# Reading the side chains of a monooxygenase minibinder

The target is a monooxygenase from Actinomycetes.

Target sequence: MSSATTPSAGIDQARMRQVMGHFATGVTVVTAIHGGAPVGMACQSFTSLSLEPAYISIAPALTSTTYPKVRTAGRFVVNILAEDQQDVCRAMGRSGGDKFAGVDWSPAGNGAPRLAGAVAWIECDIAHELPGGDHVIVIGAVTALDLPRDTAPLMFHKGRYARLVG

Starting sequence of the 66-residue minibinder: GGFFFFFFFFDFDDGGDDDDEEIAYMQRRWLKNSLKKLQDPALRKFYKKVIKYFENKFPNFDKYEQ

In silico complex, binder last:
Amino acid sequence: MSSATTPSAGIDQARMRQVMGHFATGVTVVTAIHGGAPVGMACQSFTSLSLEPAYISIAPALTSTTYPKVRTAGRFVVNILAEDQQDVCRAMGRSGGDKFAGVDWSPAGNGAPRLAGAVAWIECDIAHELPGGDHVIVIGAVTALDLPRDTAPLMFHKGRYARLVG
Amino acid sequence: GGFFFFFFFFDFDDGGDDDDEEIAYMQRRWLKNSLKKLQDPALRKFYKKVIKYFENKFPNFDKYEQ
Repeated sequence: MSSATTPSAGIDQARMRQVMGHFATGVTVVTAIHGGAPVGMACQSFTSLSLEPAYISIAPALTSTTYPKVRTAGRFVVNILAEDQQDVCRAMGRSGGDKFAGVDWSPAGNGAPRLAGAVAWIECDIAHELPGGDHVIVIGAVTALDLPRDTAPLMFHKGRYARLVG
Repeated sequence: GGFFFFFFFFDFDDGGDDDDEEIAYMQRRWLKNSLKKLQDPALRKFYKKVIKYFENKFPNFDKYEQ
């Protein structure tokens, strides 16, 4: 941190990430079709939001160049990843190249990619976008749900992939 | 194993795709339009920072201006 000019007291970002990493989460990949091609982004910020109407939320960064493609599509799938899909998650985080090389998928009813092997597929329309600081809160209206595979989910905890035990 | 991965979801720019200059231009326009409605000074500051981030990363946005 700069020693010449001390900014107003704020939460250190490294400390923020350290503490927040203790909250174990599942892992999702948000997929859409843009210009006839699949796009996708790994998304830890997924949460259920509402039963009536049926809503979920995700919180992509304002600097993302993937989320604007999802916004343009207007529709997406949330793929809840299975414990054996670490490589699918890593593929979505790579810069450059074809993120979908070696990733099996099929179109959902809304056209967005359903990733093979996921534990759940959630089809959404974008309903709202709300300010969230350096992220945007995107509320998706759920249009279809499926549980294509009955296996343990991929977990993320303290900066590491993890497994459910028991 | 227990590999340490640099994949941080709070700071995920998973698509930092440099060949999507047109998409970055569209996002910058969206941010500028959003500023017209946004009153909170702290949020306005972040939106302006992101606009500058895209402008610095893609200095040739002029080709999309009419």

All structures and binding changes described here are computational predictions, not laboratory observations.

## 1. Phe9Leu + Tyr47Met

The starting design is the first parent, against which variants are compared until one improves on it. Its loop residue Phe9 grazes the target's Gln44 and Cys89, while Tyr47, in helix 2, rests against target Leu62. Can aliphatic side chains replace both rings?

The pair is predicted to diminish binding, and no reliable bound arrangement emerges. One or both rings may supply useful shape, but their effects cannot be separated.

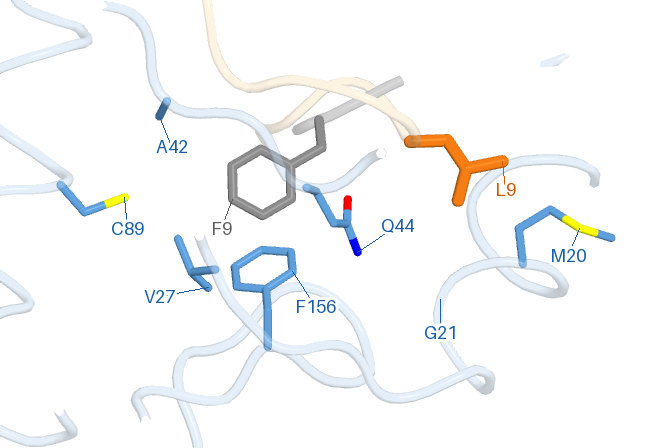
Phe9Leu, with the old side chain gray, the new one orange, and target residues including Gln44 and Cys89 blue. Throughout, dashed lines are the polar contacts of just the one model drawn; only those that persist from model to model count as bonds in the text.

## 2. Gln27Phe

Gln27, in the binder's helix 1, lies against target Pro68 and hydrogen-bonds to target Arg71 and the Leu62 backbone. What happens if a hydrophobic ring takes its place?

The change is predicted to be deleterious, leaving the binder's placement uncertain. Glutamine's amide can both donate and accept hydrogen bonds, and phenylalanine's lack of such a group probably explains the loss.

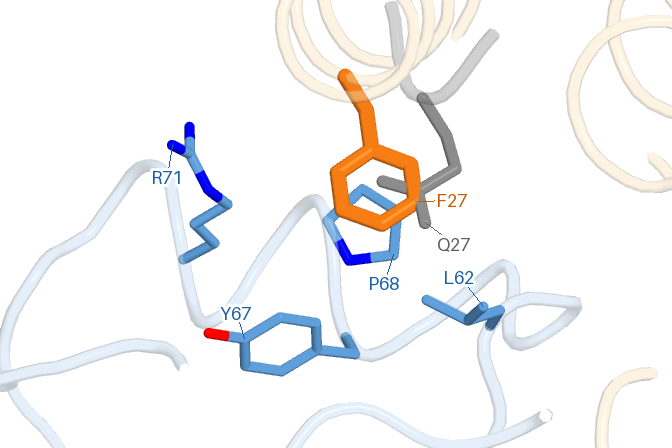
Gln27Phe beside target Leu62, Tyr67, Pro68 and Arg71.

## 3. Phe54Ala

The binder's Phe54, in helix 2, covers target Thr63 and Thr65. How does the design fare with that side chain trimmed to a methyl group?

Predicted binding falls sharply, and the complex cannot be modelled with confidence. Threonine offers a nonpolar methyl group as well as a hydroxyl, and alanine is probably too short to cover that surface.

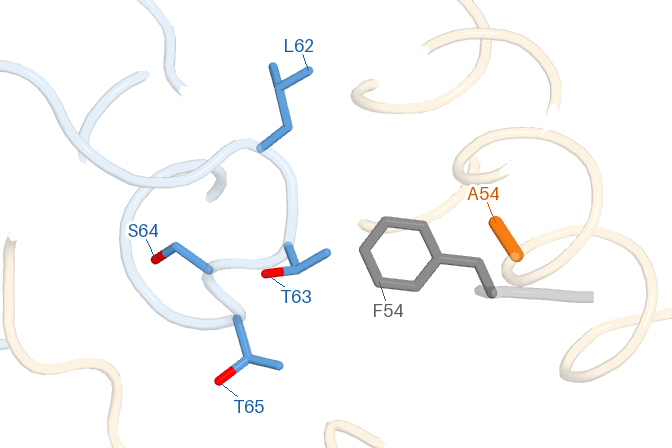
Phe54Ala beside target Leu62, Thr63, Ser64 and Thr65.

## 4. Asp11Glu

In the binder's long opening loop, Asp11 leans on target Arg17 and forms a salt bridge with it. Does it matter if the charge sits one carbon farther out?

The change is predicted to be neutral, so the parent stays. The binder shifts, and Glu11 only brushes target Gln44. Losing this salt bridge at no evident cost suggests that it is dispensable.

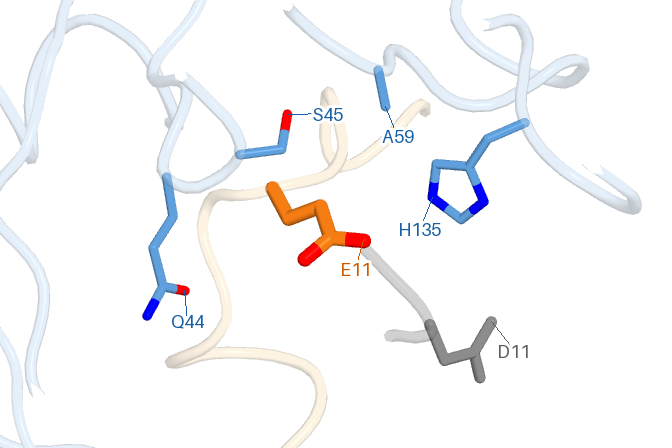
Asp11Glu near target Gln44 and Ser45, with the old binder overlaid on the new pose.

## 5. Phe58Tyr

Phe58 lies in the loop after the binder's helix 2 and makes no consistent contact with the target. Can an added hydroxyl make a difference there?

It is predicted to boost binding, and this variant becomes the parent. Tyr58 has no lasting target contact either, but the binder repositions and its Phe12 now meets target Cys89. The contacts offer no direct explanation for the gain.

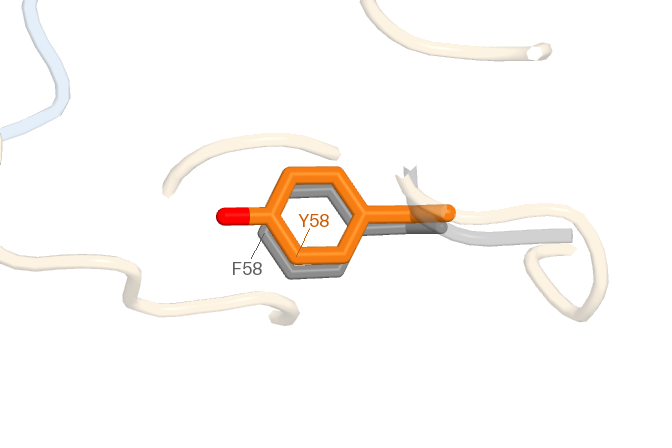
Phe58Tyr, with no target residue close enough to draw.

## 6. Asp18Met + Ile23Met

The binder's loop residue Asp18 hydrogen-bonds to target Thr66 and, through its backbone, Thr65, and forms salt bridges with target Lys69 and Lys99. Binder Ile23, in helix 1, sits against target Thr65, Pro68 and Lys69. What does methionine do at both positions?

Together the changes are predicted to diminish binding. Met18 loses steady contact, and Met23 keeps Thr65 and Lys69 but not Pro68. As the binder shifts, its Asp17 and Asp19 replace Asp20 in pairing with Lys69. The lost polar network is a plausible cause, though altered packing may contribute.

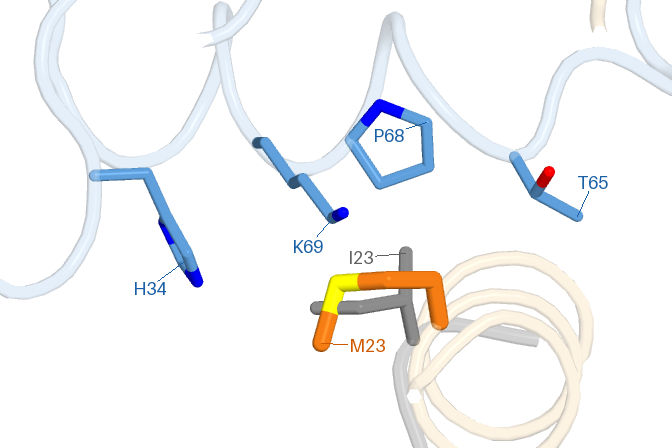
Ile23Met beside target His34, Thr65, Pro68 and Lys69.

## 7. Asp17Leu + Asp20Thr

In the same binder loop, Asp17 skims target Thr65, Thr66, Ser95 and Gly96, while Asp20 lies along target Lys69 in a salt bridge. Can uncharged residues serve here?

This variant is predicted to be strongly deleterious. Leu17 just reaches Lys69, and Thr20 rests on Thr65. The binder moves, its Asp19 pairing with Lys69 and its Phe12 trading target Cys89 for Met92. Removing negative charge beside a lysine probably hurts, although neither change is tested alone.

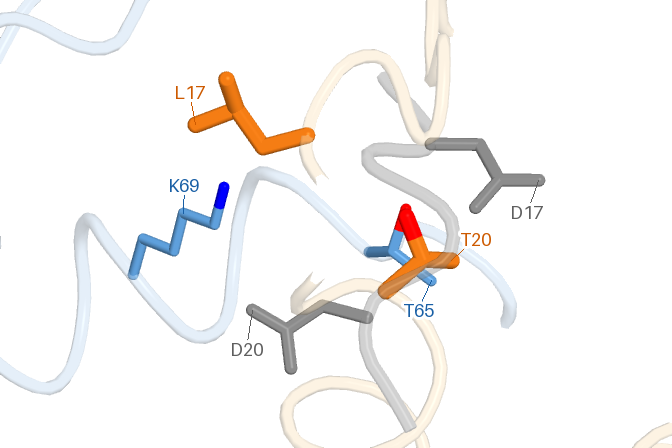
Asp17Leu + Asp20Thr near target Thr65 and Lys69, with the old binder overlaid on the new pose.

## 8. Tyr53Met

Tyr53, in the binder's helix 2, presses against target Thr63. How does a flexible methionine compare?

Binding is predicted to diminish. Met53 still reaches Thr63, but the binder shifts, its Ile23 gaining target His34 and its Phe12 losing target Cys89. A rigid, flat ring may cover the threonine more effectively, even though both side chains touch it.

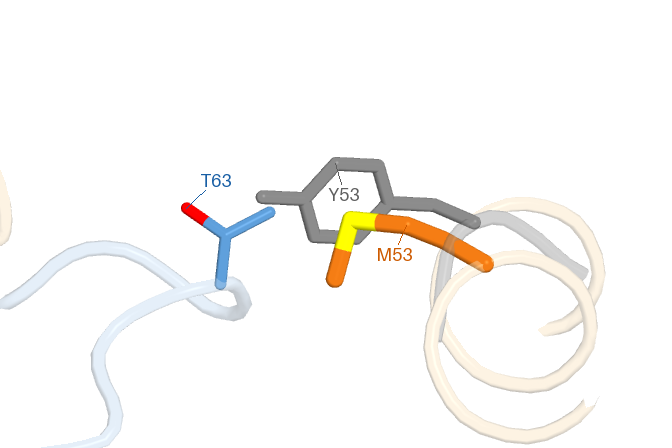
Tyr53Met beside target Thr63.

## 9. Gln27Asn

The binder's Gln27 still links target Arg71 and the Leu62 backbone while lying against Pro68. What if the amide is kept on a side chain one carbon shorter?

The change is predicted to diminish binding greatly, with no dependable placement of the binder. Taken with Gln27Phe, this suggests that the site needs both hydrogen-bonding chemistry and enough length to deliver it.

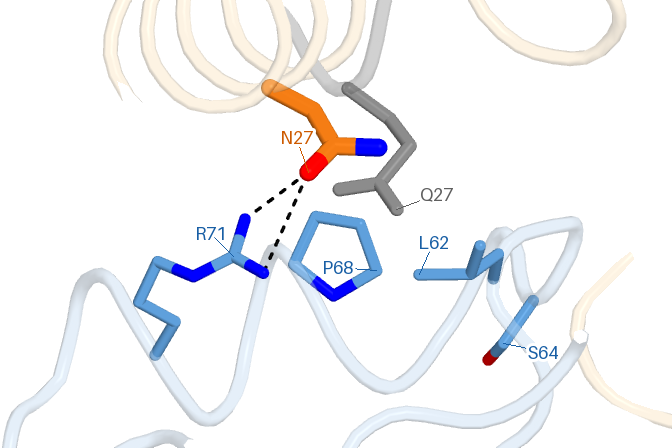
Gln27Asn beside target Leu62, Ser64, Pro68 and Arg71.

## 10. Gln27Phe + Trp30Tyr

Binder Trp30, a helical turn from Gln27, lies against target Arg71, the same arginine that Gln27 hydrogen-bonds to. Does phenylalanine at 27 behave differently with a smaller ring next door?

The combination is predicted to be highly deleterious and yields no trustworthy structure of the complex. Loss of the glutamine's hydrogen bonds probably contributes, since Gln27Phe alone is unfavorable in the earlier parent. The part played by Tyr30 is unclear.

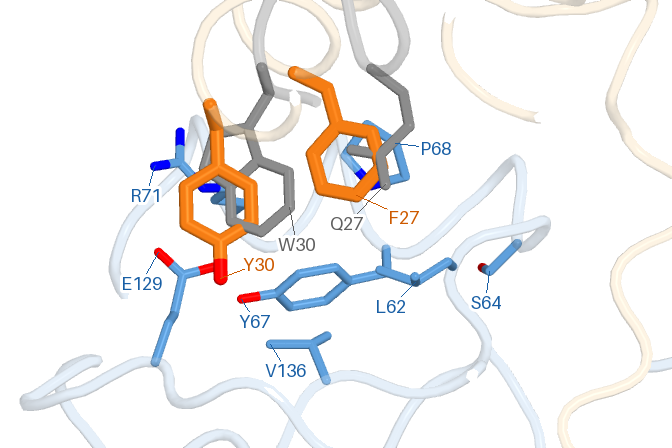
Gln27Phe + Trp30Tyr among target residues including Leu62, Pro68, Arg71 and Glu129.

## 11. Ile23Leu + Trp30Val

Along the binder's helix 1, Ile23 contacts target Thr65, Pro68 and Lys69, and Trp30 covers target Arg71. Will other hydrophobic side chains do the same work?

A large loss of binding is predicted, and the binder finds no convincing position. Valine lacks the broad ring that can lie against an arginine, and leucine branches differently from isoleucine. Either difference could be responsible.

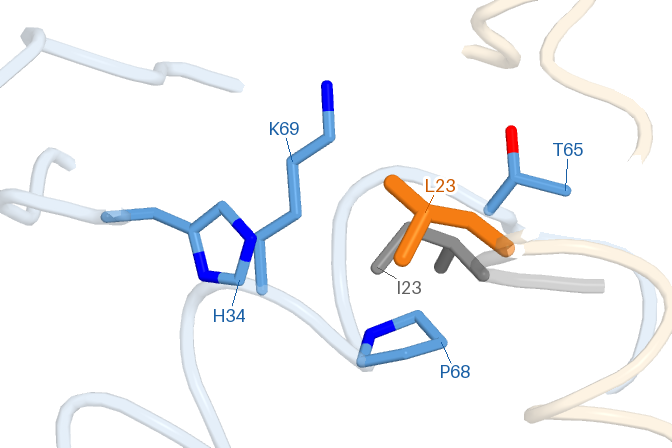
Ile23Leu beside target His34, Thr65, Pro68 and Lys69.

## 12. Tyr47Trp

The binder's Tyr47 rests on target Leu62 from helix 2. What does a larger aromatic side chain bring?

Tryptophan is predicted to be deleterious. Yet it keeps Leu62, reaches target Pro131 and hydrogen-bonds to the backbone of target Gly133, while binder Phe8 gains target Gln44. These contacts do not explain the decline. The binder also shifts, so accommodating the larger ring may compromise the overall fit.

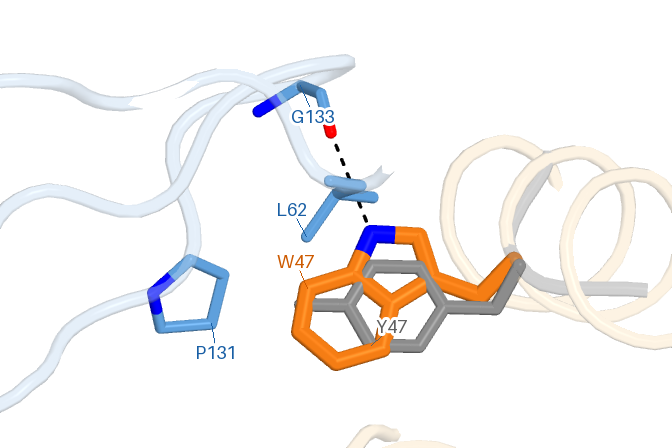
Tyr47Trp beside target Leu62, Pro131 and Gly133.

## 13. Phe6Tyr + Trp30Tyr

In the current parent, loop residue Phe6 nestles against target Met20, Gln44 and Phe156, and Trp30 meets target Arg71. How does tyrosine fare in both places?

The predicted effect is neutral, and neither change is kept. In the shifted complex, Tyr6 has no stable target contact, while Tyr30 stays against Arg71 and hydrogen-bonds to target Glu129. Position 30 seems to accept another aromatic ring, although opposing effects of the two changes could be cancelling.

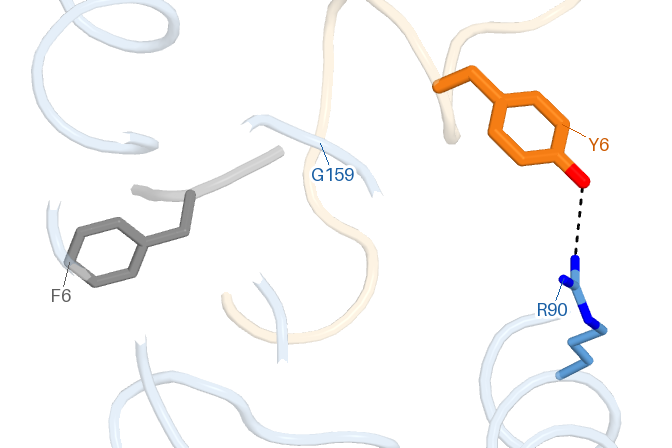
Phe6Tyr near target Arg90 and Gly159, with the old binder overlaid on the new pose.

## 14. Gly2Ser + Phe46Lys

Gly2, near the binder's N-terminus, has no regular partner on the target, while Phe46, in helix 2, touches target Gly133. What follows from making both polar?

The pair is predicted to be beneficial, giving a new parent. The binder adjusts its position, Ser2 remains unengaged, and Lys46 lies against target Asp134. A polar side chain may suit this acidic neighbor better than phenylalanine does, but no salt bridge appears, and neither change can take sole credit.

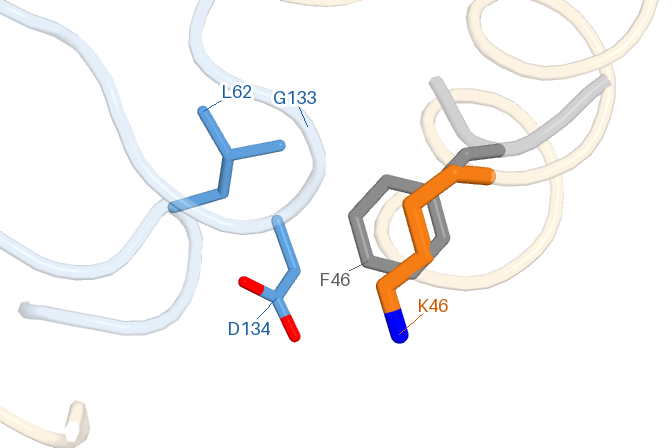
Phe46Lys beside target Leu62, Gly133 and Asp134.

## 15. Asp13Val + Trp30Asp

The binder's loop residue Asp13 forms a salt bridge with target Arg17, and its Trp30 lies against target Arg71. What if the first arginine loses an acidic partner and the second is offered one?

The exchange is predicted to diminish binding. Val13 meets target Met41, and Asp30 does pair with Arg71. However, the binder shifts, its Leu31 leaves target Leu62, and target Thr65 loses both Phe54 and the hydrogen bond from Asp18's backbone. The new salt bridge apparently cannot offset the lost ring, the lost Arg17 pairing, or both.

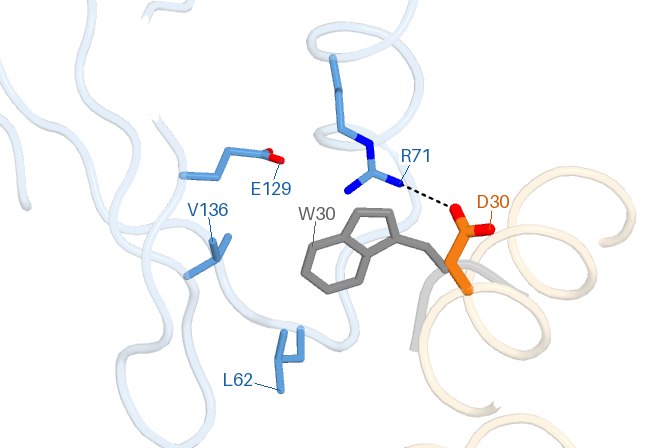
Trp30Asp beside target Leu62, Arg71, Glu129 and Val136.

## 16. Phe9Ala + Tyr47Met

Binder Phe9 has no persistent target contact in this parent, whereas Tyr47 still rests on target Leu62. How does methionine at 47 fare alongside alanine at 9?

Predicted binding drops steeply. Ala9 remains unengaged, and Met47 only grazes Leu62. Binder Leu43 also loses target Gly133, and binder Phe54 loses target Thr65. This suggests that tyrosine helps seat helix 2, but both variants containing Tyr47Met also alter position 9, so the cause is not isolated.

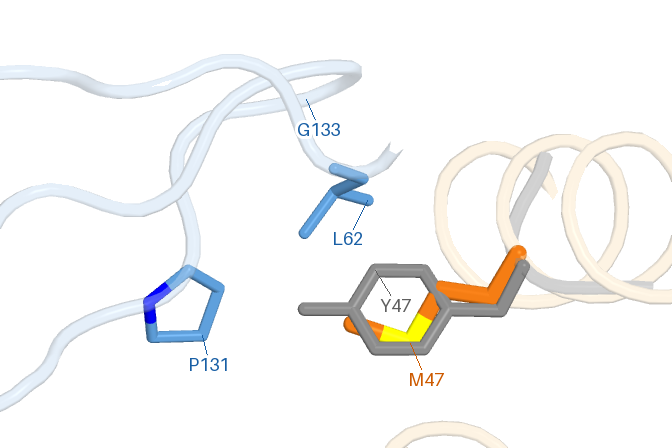
Tyr47Met beside target Leu62, Pro131 and Gly133.

## 17. Phe7Tyr + Ala24Thr

The binder's loop residue Phe7 sits against target Phe156, and its Ala24, in helix 1, lightly touches target Thr65. What happens when each grows slightly and gains a hydroxyl?

The variant is predicted to be severely deleterious, and its bound position is unresolved. A branched threonine could crowd the interface or strain the helix, or the tyrosine hydroxyl could sit poorly in a nonpolar contact. The result cannot distinguish these possibilities.

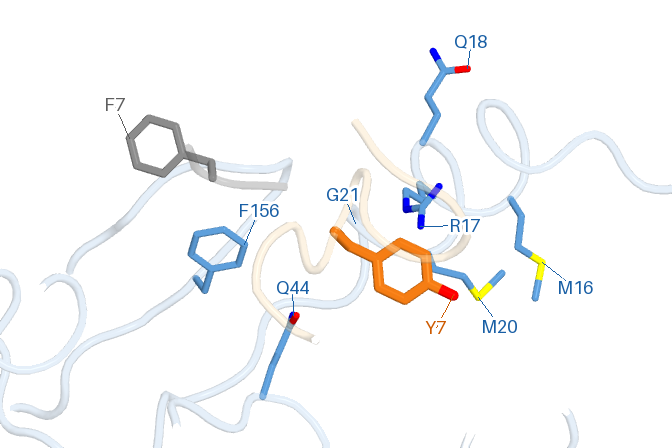
Phe7Tyr near target Met20, Gln44 and Phe156, with the variant overlaid on the earlier design's pose.

## 18. Phe6Tyr + Lys46Thr

Binder Phe6 no longer has a steady target contact in this parent, and Lys46 lies against target Asp134. What comes of adding a hydroxyl at 6 while replacing the positive charge with a short polar side chain?

The pair is predicted to boost binding and is carried forward. Tyr6 makes no lasting contact, and Thr46 stays against Asp134. A positive charge therefore seems unnecessary at 46, but the contacts reveal neither why the variant improves nor which change is responsible.

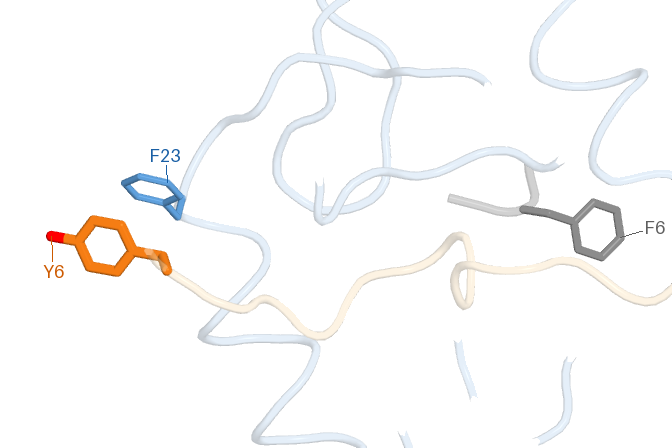
Phe6Tyr near target Phe23, with the old binder overlaid on the new pose.

## What this target wants from a binder

The best design overall is variant 18, which carries Gly2Ser + Phe6Tyr + Phe46Thr + Phe58Tyr relative to the start. It is predicted to bind far better than the starting design, with a confidently modelled interface.

Final sequence: GSFFFYFFFFDFDDGGDDDDEEIAYMQRRWLKNSLKKLQDPALRKTYKKVIKYFENKYPNFDKYEQ

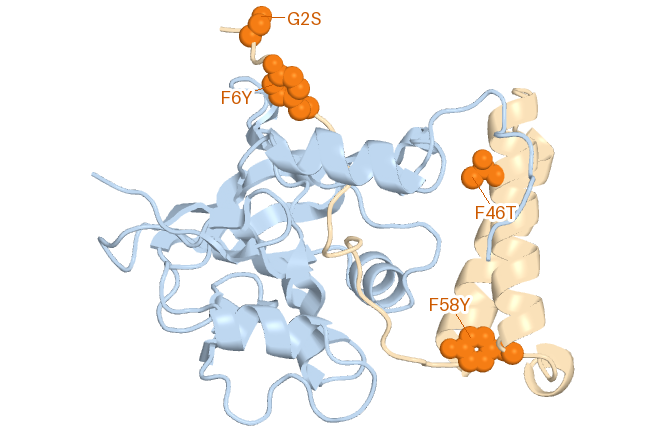
The final complex, with the target pale blue, the binder pale orange, and side chains that differ from the start as orange spheres.

The predictions favor a binder built around the target stretch from Leu62 to Arg71. In the binder's helix 1, the clearest preference is glutamine at 27, whose amide reaches target Arg71 and the Leu62 backbone. Paired changes suggest, less firmly, keeping isoleucine at 23 and an aromatic ring at 30.

In helix 2, they favor the aromatic residues Tyr47, Tyr53 and Phe54 over target Leu62, Thr63 and Thr65. Binder Leu31 and Val50 add nonpolar contact there, though neither is varied. Position 46, beside target Asp134, accommodates a polar side chain, and tyrosine is preferred to phenylalanine at 58 despite making no steady contact.

The favored binder loop is acidic. Its Asp13 pairs with target Arg17, Asp18 with target Lys69 and Lys99, and Asp20 with Lys69, although these residues are only changed in combination. Binder Asp14, Gly15 and Gly16 add hydrogen bonds in the final model.

The predictions argue against shortening Gln27 or making it hydrophobic, removing the rings at 47, 53 or 54, enlarging Tyr47, and stripping charge from the loop where it faces the target's lysines. They also caution against judging a change by its local contacts alone, since a new hydrogen bond or salt bridge can accompany weaker predicted binding.